The target was a ribbon-helix-helix domain-containing protein from Alphaproteobacteria, possibly just one domain of it.

Target sequence: MTYLHTSTLAPDHLHGGSPRPNPASTGRRLKRNVCVGNRRTTIVLEAYVWDCIDSMLSRENVTLDAFCNMVETARRHSSMASSARLVVLAYFRLL

Starting nanobody, numbered sequentially along the chain: EVQLVESGGGVVQPGGSLRLSCVASRISSRILGLAWYRQTPGNQRDWLATIDLLGFTNYADSVKGRFTVSRDNAKNTVYLQMNSLRPEDTALYYCRDELRGYWGQGTLVTVSS

Co-folded model of the target and the binder:
């Protein structure tokens, strides 16, 4: 198995996928488009938070749209991004 | 397979109170967000209230101030406390897992003088 590498010793390439960002870049904000109800919206969250959300979605076998629709139904004064961040944090804290 | 089980329905006089419970039947499933709905014959299910994993809540105007949703994460259970009940609150009450869209079987609440 060929080990592909953008740097000489980064272990991120051991799982055969695209290189994962280093910890300094995990705070970079990334946007994703989601459908909430019958409208499209954009959520901007830190790369690390997206990684946590993706892990939760995989564990629960659900889509990002389903998660975001659930977050929207309980959301009051906080933004979608803030609410999603808190829910995913609570999810992993309560494991 | 997750099943939701409602309980606590019954007959009560106007002005009375009831507490409904919704429990997930499988221990491995976590309720991230749950909502209560009610249905009268010939009508769509009406949303009443939602609670998320953090305990944040939202209510329909028709029940705000009279109904309170709460949760006990240790028991994987969500409650609907219904106060100041009126004849128009007579309905079949359902809980729904808002992440997966699963419905419970319903529990009947009858408010009758």
């Amino acid at each position: 198995m060929t080990y592909l590498h953008t740097s000489t010793l980064a272990p991120d390439h051991l799982h055969g996928g695209s290189p994962r960002p280093n910890p300094a870049s995990t705070g970079r904000r990334l946007k994703r488009n989601v459908c909430v109800g019958n409208r499209r919206t954009t959520i901007v969250l830190e790369a690390y938070v997206w990684d946590c959300i993706d892990s939760m979605l995989s564990r629960e076998n659900v889509t990002l749209d389903a998660f975001c629709n659930m977050v929207e139904t309980a959301r009051r004064h906080s933004s979608m991004a803030s609410s999603a961040r808190l829910v995913v944090l609570a999810y992993f804290r309560l494991l | 397979e997750v099943q939701l089980v409602e309980s606590g329905g019954g007959v009560v006089q106007p002005g009375g109170s009831l507490r409904l419970s919704c429990v997930a039947s499988r221990i491995s499933s976590r309720i991230l967000g749950l909502a209560w709905y009610r249905q009268t014959p010939g009508n769509q299910r009406d949303w009443l209230a939602t609670i998320d994993l953090l305990g944040f809540t939202n209510y329909a105007d028709s029940v705000k101030g009279r109904f309170t949703v709460s949760r006990d994460n240790a028991k994987n259970t969500v409650y609907l406390q219904m106060n100041s009940l009126r004849p128009e609150d007579t309905a079949l009450y359902y809980c729904r897992d808002e992440l997966r869209g699963y419905w419970g079987q319903g529990t009947l609440v009858t408010v009758s003088s």

All structures and effects described here were predicted by a model, and none was checked by experiment.

The first variant changed the binder's Leu54 to Phe, Leu99 to Ala and Arg100 to Ser, and predicted affinity fell sharply. In CDR3, Leu99 had rested against the target's Val62, Phe67 and Met70, while Arg100 had made a salt bridge to target Glu60 and a hydrogen bond to its backbone. Ala and Ser probably gave up too much reach, and Ser the charge as well, though no reliable complex emerged to confirm this.

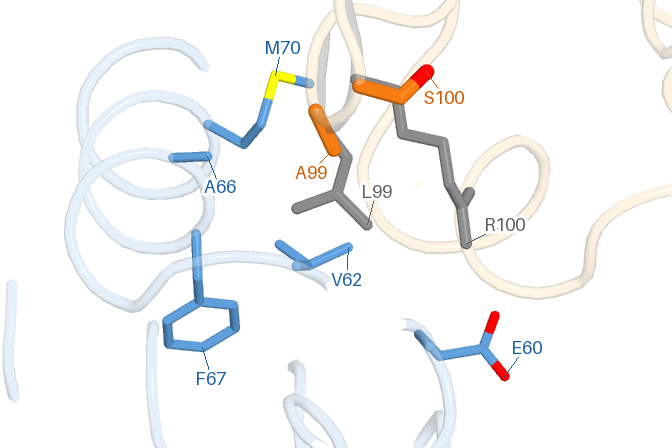
Leu99 to Ala and Arg100 to Ser near Glu60, Val62 and Met70, with old side chains gray, new ones orange and target residues blue. Here and below, any dashes link polar atoms that lie close in one sampled model; the discussion ignores those that don't recur across predictions.

Gly33 to Ala, Asp52 to Ser and Arg100 to Tyr together were predicted to be strongly deleterious. Gly33 in CDR1 had only grazed the target's Met70, and Asp52 in CDR2 had lain against its Ala74. The variant could not be placed with confidence, but the missing charge opposite target Glu60 was again a plausible cause.

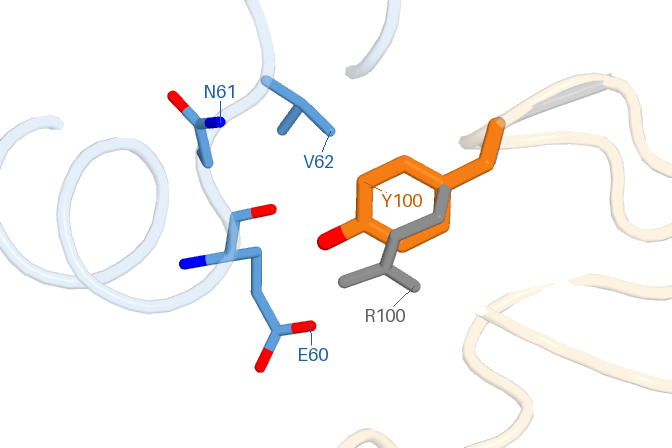
Arg100 to Tyr, overlaid on the earlier pose, beside target Glu60, Asn61 and Val62.

A variant with Arg30 to Met, Gly33 to Glu and Leu99 to Ile was predicted to improve binding. Arg30 in CDR1 had touched the target's Leu94 and hydrogen-bonded to its backbone. Met30 instead lay against Tyr91, Leu94 and Leu95, a hydrophobic patch that likely suited an uncharged side chain, and its own backbone bonded to target Glu60.

Glu33 now leaned on the target's Met70, and Ile99 kept Val62 and Met70 while losing Phe67. The binder's Asp52 and Glu98 also slipped off target Ala74 and Met70, respectively. No single replacement could be credited, and all three were carried into the working design.

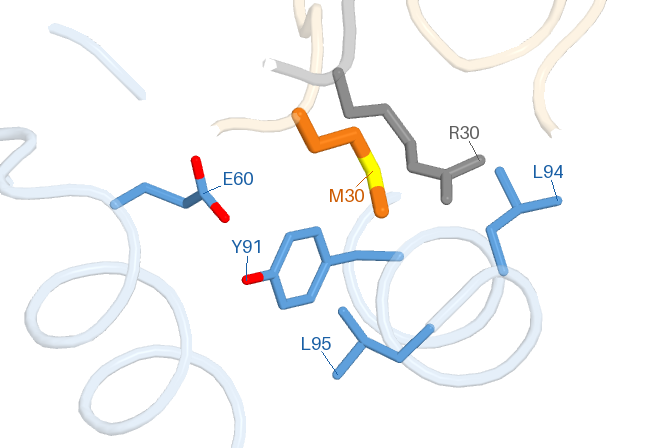
Arg30 to Met with target Glu60, Tyr91, Leu94 and Leu95.

Changing Leu32 to Glu, Asp52 to Gly and Leu53 to Pro was predicted to diminish binding greatly. Both leucines had contacted the target's Tyr91, and Leu53 had also reached its Leu94. No dependable pose was found. A carboxylate would be costly to bury on that nonpolar surface, and proline might have distorted CDR2.

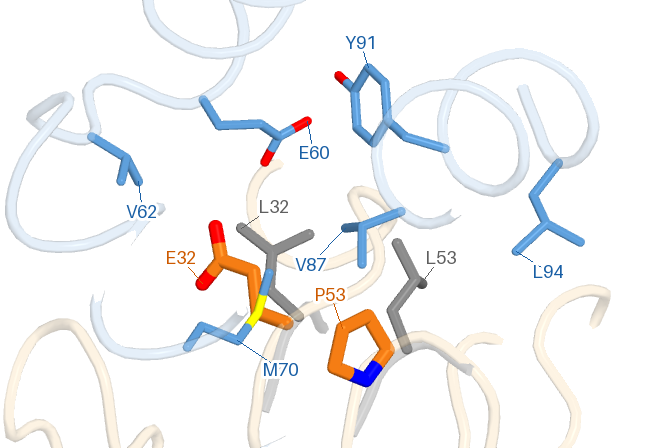
Leu53 to Pro and Leu32 to Glu, overlaid on the earlier pose, near target Glu60, Tyr91 and Leu94.

With Leu32 to Tyr, Asp52 to Glu and Leu54 to Phe, the binder underperformed badly in silico. Leu32 had sat on the target's Tyr91, and Leu54 on its Leu86 and Val87. Rigid rings may have crowded these helical sites, but the complex was too uncertain to tell.

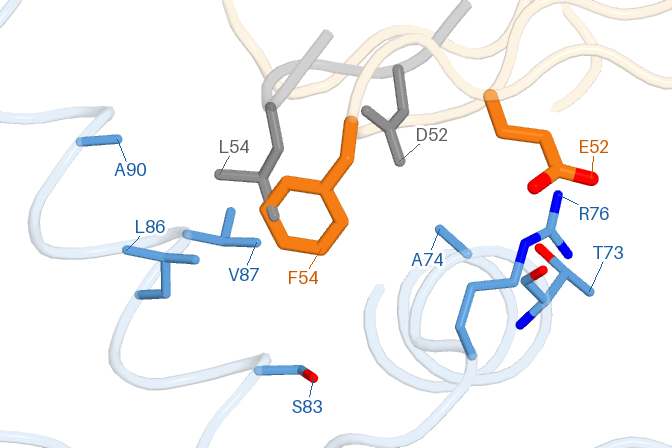
Leu54 to Phe and Asp52 to Glu near target Ala74, Leu86 and Val87.

The next variant combined Leu54 to Ile, Phe56 to Tyr and Arg100 to Phe, and predicted affinity dropped steeply. Phe56 in CDR2 had lain against the target's Ala74 and Arg76. The first two replacements were chemically modest, which made the loss of the salt bridge to target Glu60 the natural suspect, although the model settled on no clear arrangement.

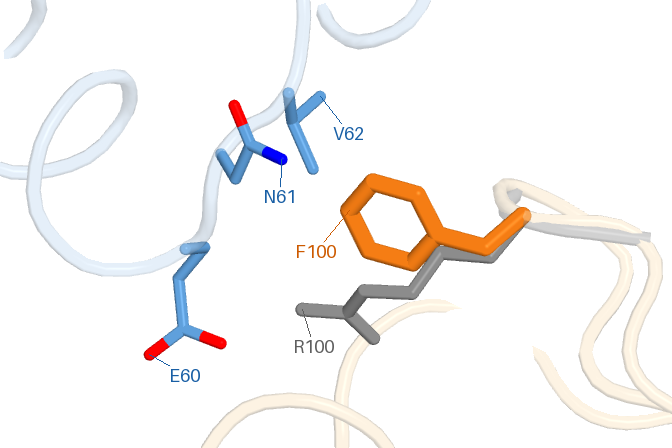
Arg100 to Phe, overlaid on the earlier pose, beside target Glu60 and Val62.

Leu53 to Gly, Leu54 to Tyr and Arg100 to Lys were predicted to impair binding severely. Glycine removed the side chain that had met the target's Tyr91 and Leu94, and tyrosine added bulk where Leu54 had met its Leu86 and Val87. Lysine preserved the positive charge, but with those accompanying changes and no trustworthy pose, whether it could stand in for arginine remained open.

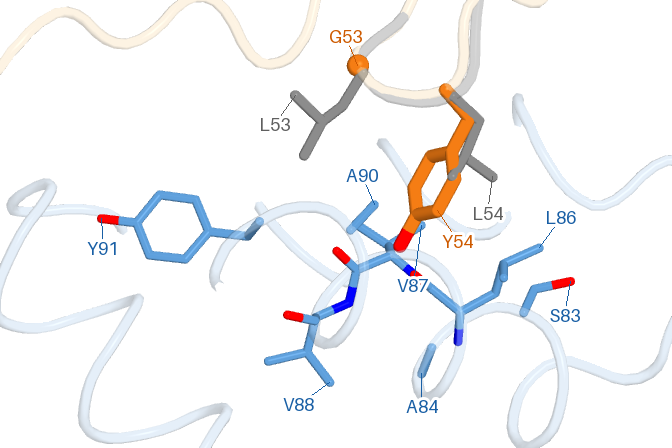
Leu54 to Tyr and Leu53 to Gly, overlaid on the earlier pose, near target Leu86, Val87 and Tyr91.

Leu32 to Ile, Leu53 to Ile and Ile99 to His came next, with a large fall in predicted affinity. The binding mode became uncertain. The isoleucines kept hydrophobic character but changed shape beside the target's Tyr91, while histidine brought a polar ring to the position facing its Val62 and Met70, possibly the greater mismatch.

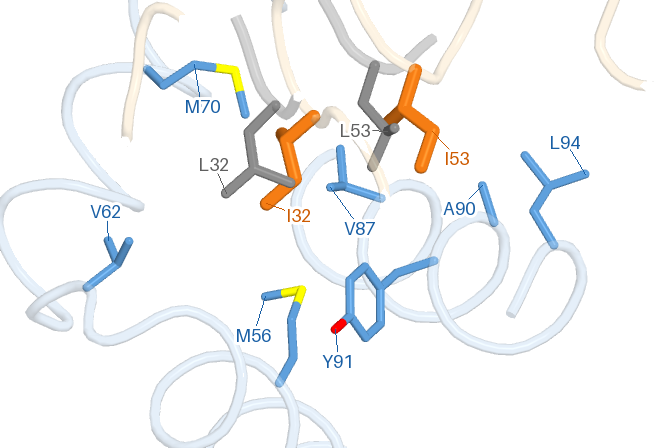
Leu53 to Ile and Leu32 to Ile near target Met56, Tyr91 and Leu94.

The combination of Glu33 to Val, Asp52 to Phe and Phe56 to Leu was predicted to be highly deleterious. It altered the residue touching the target's Met70, put a large ring where Asp52 had just brushed Ala74, and removed the ring lying on Ala74 and Arg76. Without a credible complex, these effects could not be separated.

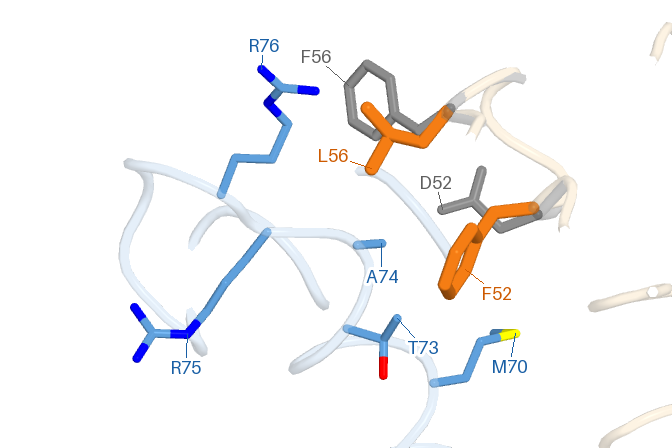
Phe56 to Leu and Asp52 to Phe, overlaid on the earlier pose, near target Met70, Ala74 and Arg76.

Asp52 to Leu, Leu54 to Asp and Gly55 to Val, all in CDR2, were predicted to boost binding greatly. Where Asp52 had hardly reached the target, Leu52 nestled against its Met70, Ala74 and Val87. Position 54 left target Leu86 and Val87 and, as Asp, touched Leu94. Val55 took over Leu86, whereas the glycine had made no lasting contact.

Nearby, the binder's Leu32 gained target Glu60, Leu53 gained Val87 and Phe56 gained Arg75. The loop appeared to have redistributed its hydrophobic side chains to cover the target's helices better. This variant became the working design, with all three replacements retained.

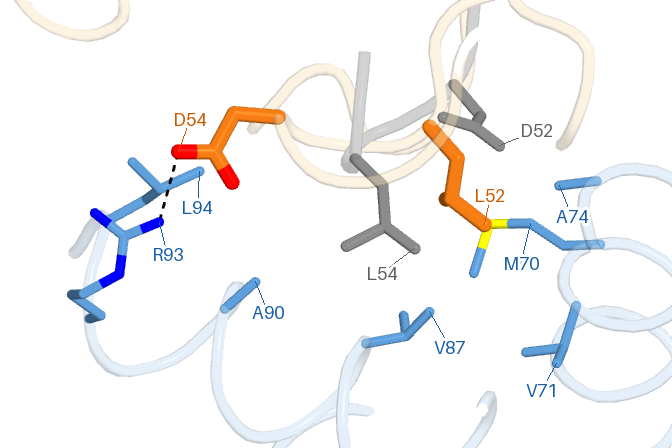
Leu54 to Asp and Asp52 to Leu with target Met70, Ala74, Val87 and Leu94.

Reverting Asp54 to Leu, Val55 to Gly and Ile99 to Leu made predicted affinity fall sharply. Leu54 returned to the target's Leu86, Val87 and Ala90, Gly55 had no stable partner, and Leu99 added Ala66. Meanwhile the binder's Leu52 and Leu53 both lost target Val87, and Leu32 lost Glu60. Leu52 was still present, so its presumed value seemed to depend on the residues around it.

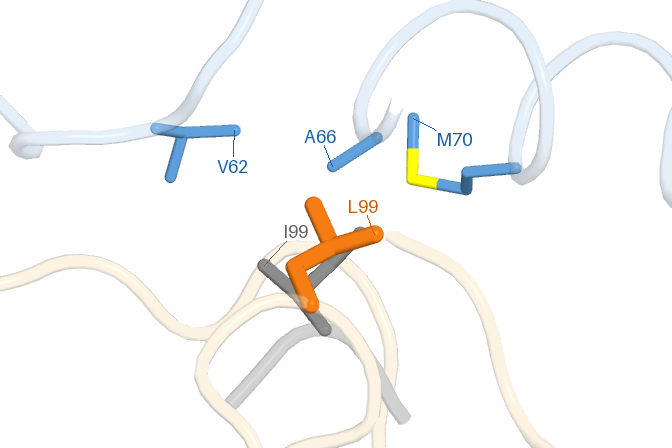
Ile99 to Leu with target Val62, Ala66 and Met70.

A variant carrying Leu53 to Phe, Asn58 to Gln and Ile99 to Leu underperformed the working design by a wide margin in silico. Phe53 kept the target's Tyr91 and Leu94 but lost Val87 and Ala90. Asn58 in CDR2 had hydrogen-bonded to target Arg76 and the backbone of Ala74, whereas the longer Gln bonded to the backbone of Thr73 and merely touched Ala74.

The binder's Met30 also lost target Leu95, and its framework Asn73 lost a hydrogen bond to the backbone of Leu94. Position 99 kept its partners, so the CDR2 replacements were the likelier cause.

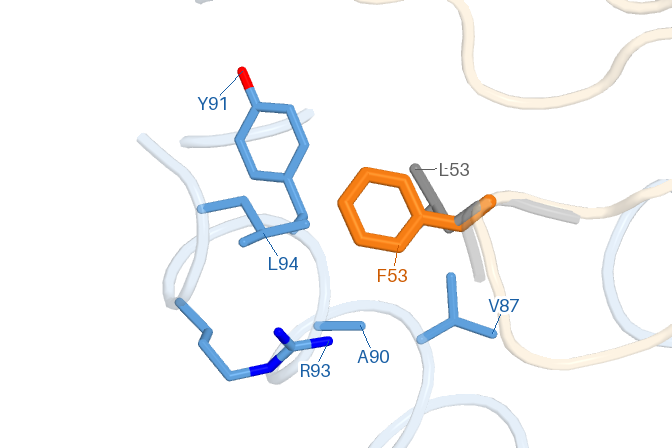
Leu53 to Phe with target Val87, Ala90, Tyr91 and Leu94.

Leu53 to Met, Thr57 to Glu and Ile99 to Leu were predicted to be neutral overall, and the working design stayed as it was. Met53 held only the target's Ala90 and Leu94, Glu57 lost the threonine's faint contact with Arg76, and Leu99 still met Val62 and Met70. The binder's Leu52 gained target Val71, but Leu32 lost Glu60, and Asp54 and Asn73 lost their contact and hydrogen bond, respectively, with Leu94. The contacts did not explain why these losses cost so little, but Met53 and Leu99 seemed tolerable in this combination.

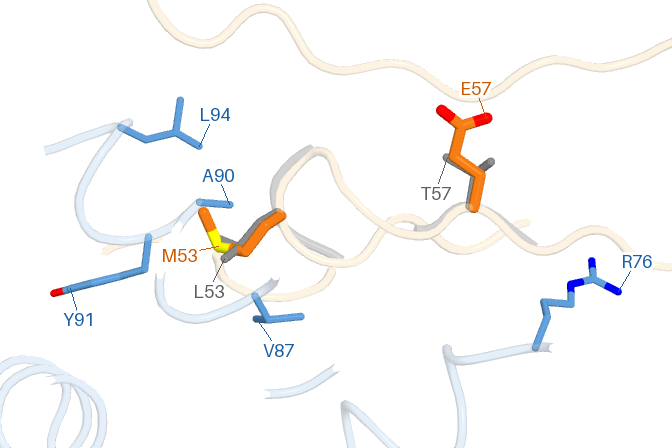
Leu53 to Met and Thr57 to Glu near target Arg76, Ala90 and Leu94.

Replacing Leu52 with Phe, Asn58 with Val and Arg100 with Asn was predicted to impair binding heavily. The nanobody adopted a different pose, with Phe52 on the target's Val87, Ala90, Tyr91 and Leu94, Val58 on its Tyr91, Leu94 and Leu95, and Asn100 making no consistent contact. Removing the polar links to target Glu60 and Arg76 may have freed the binder to slide across the hydrophobic surface.

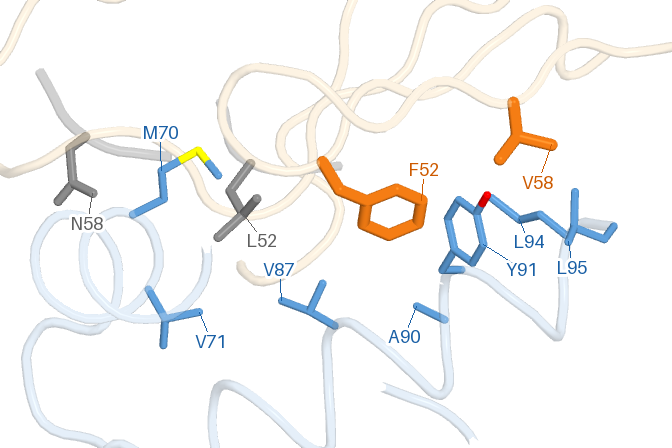
Leu52 to Phe and Asn58 to Val with target Val87, Tyr91, Leu94 and Leu95.

Predicted affinity fell a long way with Met30 to Phe, Leu52 to Phe and Asn58 to Arg. Phe30 kept the hydrophobic partners of Met30 but not its backbone bond to target Glu60, and Phe52 added target Val71. Arg58 traded the asparagine's hydrogen bonds for one to the backbone of target Thr73, and the binder's Arg100 lost its bond to the Glu60 backbone. The extra packing apparently could not offset the disturbed polar contacts.

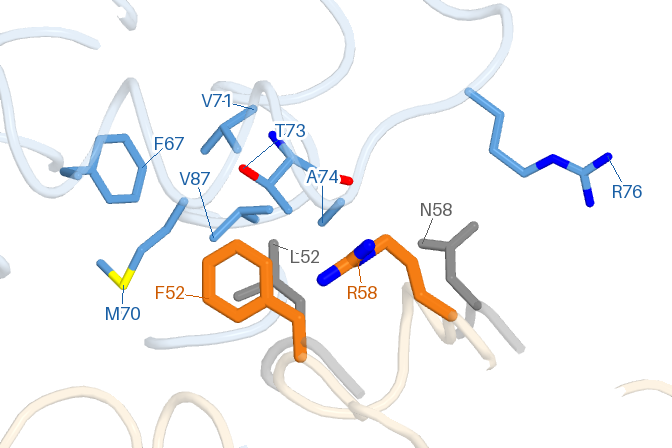
Leu52 to Phe and Asn58 to Arg with target Met70, Val71, Thr73 and Arg76.

Glu33 to Pro, Leu53 to Ile and Ile99 to Val were predicted to diminish binding substantially. Pro33 and Ile53 kept their predecessors' partners, but the shorter Val99 no longer reached the target's Val62. In CDR1, Ile31 gained target Met70, while Met30 lost Leu95 and Leu32 lost Glu60 and Tyr91. Proline may have reshaped that loop at its neighbors' expense.

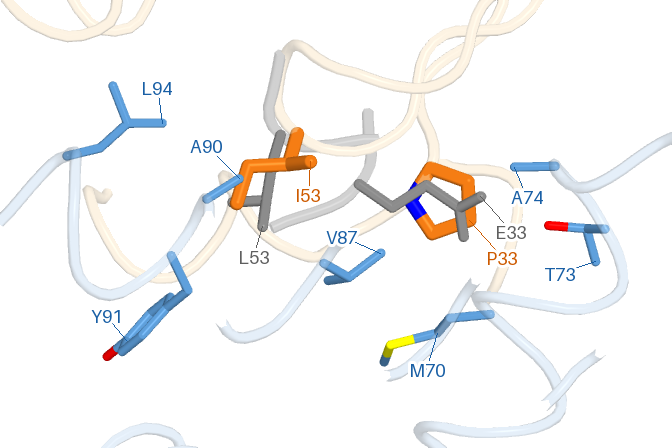
Leu53 to Ile and Glu33 to Pro with target Met70, Val87, Tyr91 and Leu94.

The variant with Leu52 to Met, Leu53 to Ile and Phe56 to Ile underperformed in silico. Met52 exchanged the target's Ala74 for Val71, and Ile53 kept the same partners. Phe56 had spanned target Ala74, Arg75, Ser83, Leu86 and Val87, but Ile56 touched only Ala74, suggesting that a broad ring fitted this site better. The binder's Val55 also picked up target Ala90, and Met30 lost Leu95.

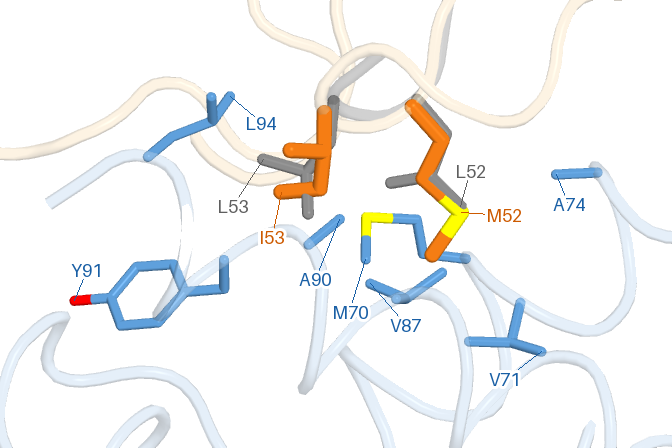
Leu53 to Ile and Leu52 to Met with target Met70, Val71, Val87 and Tyr91.

Together, Leu32 to Phe, Glu33 to Ser and Leu53 to Ser were predicted to be severely deleterious. Phe32 left the target's Tyr91 and gained its Phe67 and Met70, Ser33 still touched Met70, and Ser53 only skimmed Ala90. The binder's Met30 lost target Tyr91, Leu94 and Leu95. New polar bonds from binder Arg26 and Ser28 to target Glu60 apparently could not make up for uncovering that hydrophobic patch.

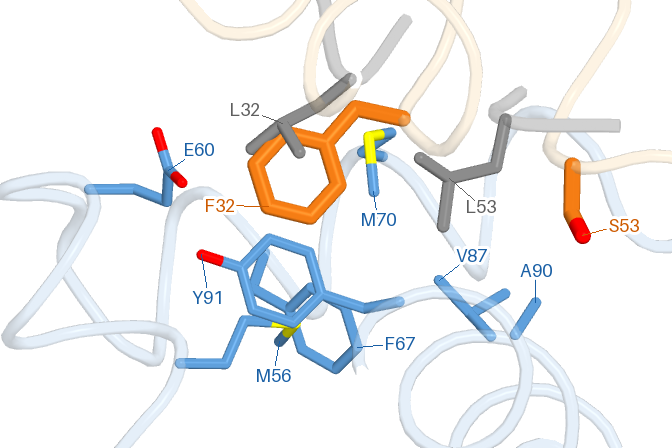
Leu32 to Phe and Leu53 to Ser near target Phe67, Met70, Ala90 and Tyr91.

Asp54 to Ala, Phe56 to Tyr and Ile99 to Gln lowered predicted affinity greatly. Ala54 lost the target's Leu94, and Tyr56 gained a hydrogen bond to Ser83 but gave up Leu86. Gln99 kept target Val62 without Met70, and the neighboring Arg100 lost its bond to the Glu60 backbone. One new hydrogen bond was probably poor payment for loosening both loops.

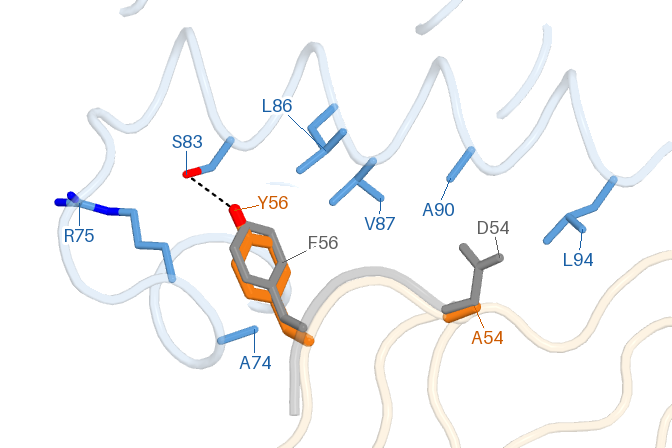
Phe56 to Tyr and Asp54 to Ala near target Ser83, Leu86 and Leu94.

The best design overall was the working design carrying Arg30 to Met, Gly33 to Glu, Asp52 to Leu, Leu54 to Asp, Gly55 to Val and Leu99 to Ile. It far outperformed the starting nanobody in silico, and its interface was modeled with confidence.

Final sequence: EVQLVESGGGVVQPGGSLRLSCVASRISSMILELAWYRQTPGNQRDWLATILLDVFTNYADSVKGRFTVSRDNAKNTVYLQMNSLRPEDTALYYCRDEIRGYWGQGTLVTVSS

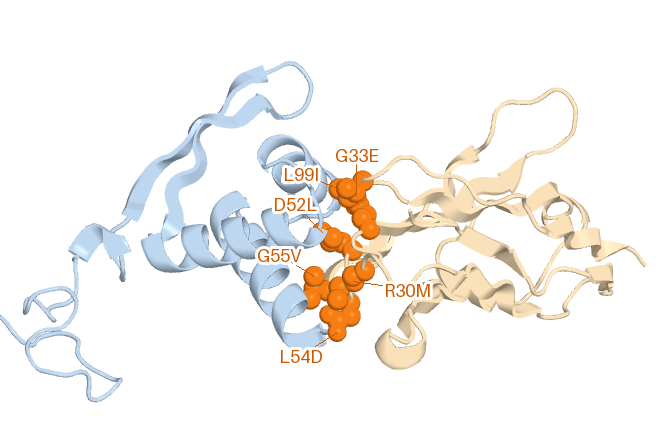
The whole final complex, with the target pale blue, the binder pale orange and side chains that differ from the start as orange spheres.

Against this target, the predictions favored close hydrophobic coverage of the helices, though replacements always came in groups, so each preference was an inference. The binder's Met30, Leu32 and Leu53 covered the patch around target Tyr91 and Leu94, with Met a possible alternative at 53. Leu52 sat among target Met70, Ala74 and Val87, and did best alongside Asp54 and Val55. Position 56 favored a phenylalanine ring spanning target Ala74 and Leu86, and position 99 favored Ile or Leu, long enough to reach both target Val62 and Met70.

The favored polar anchors were the binder's Arg100, paired with target Glu60, and Asn58, bonded to target Arg76 and the Ala74 backbone. Every variant that replaced either did much worse in silico. The predictions also argued against aromatic rings at binder positions 32, 52 and 53, small or polar residues at 53 and 99, and proline at 33 or 53, and generally against gaining a new contact by giving up these anchors or the hydrophobic cover between them.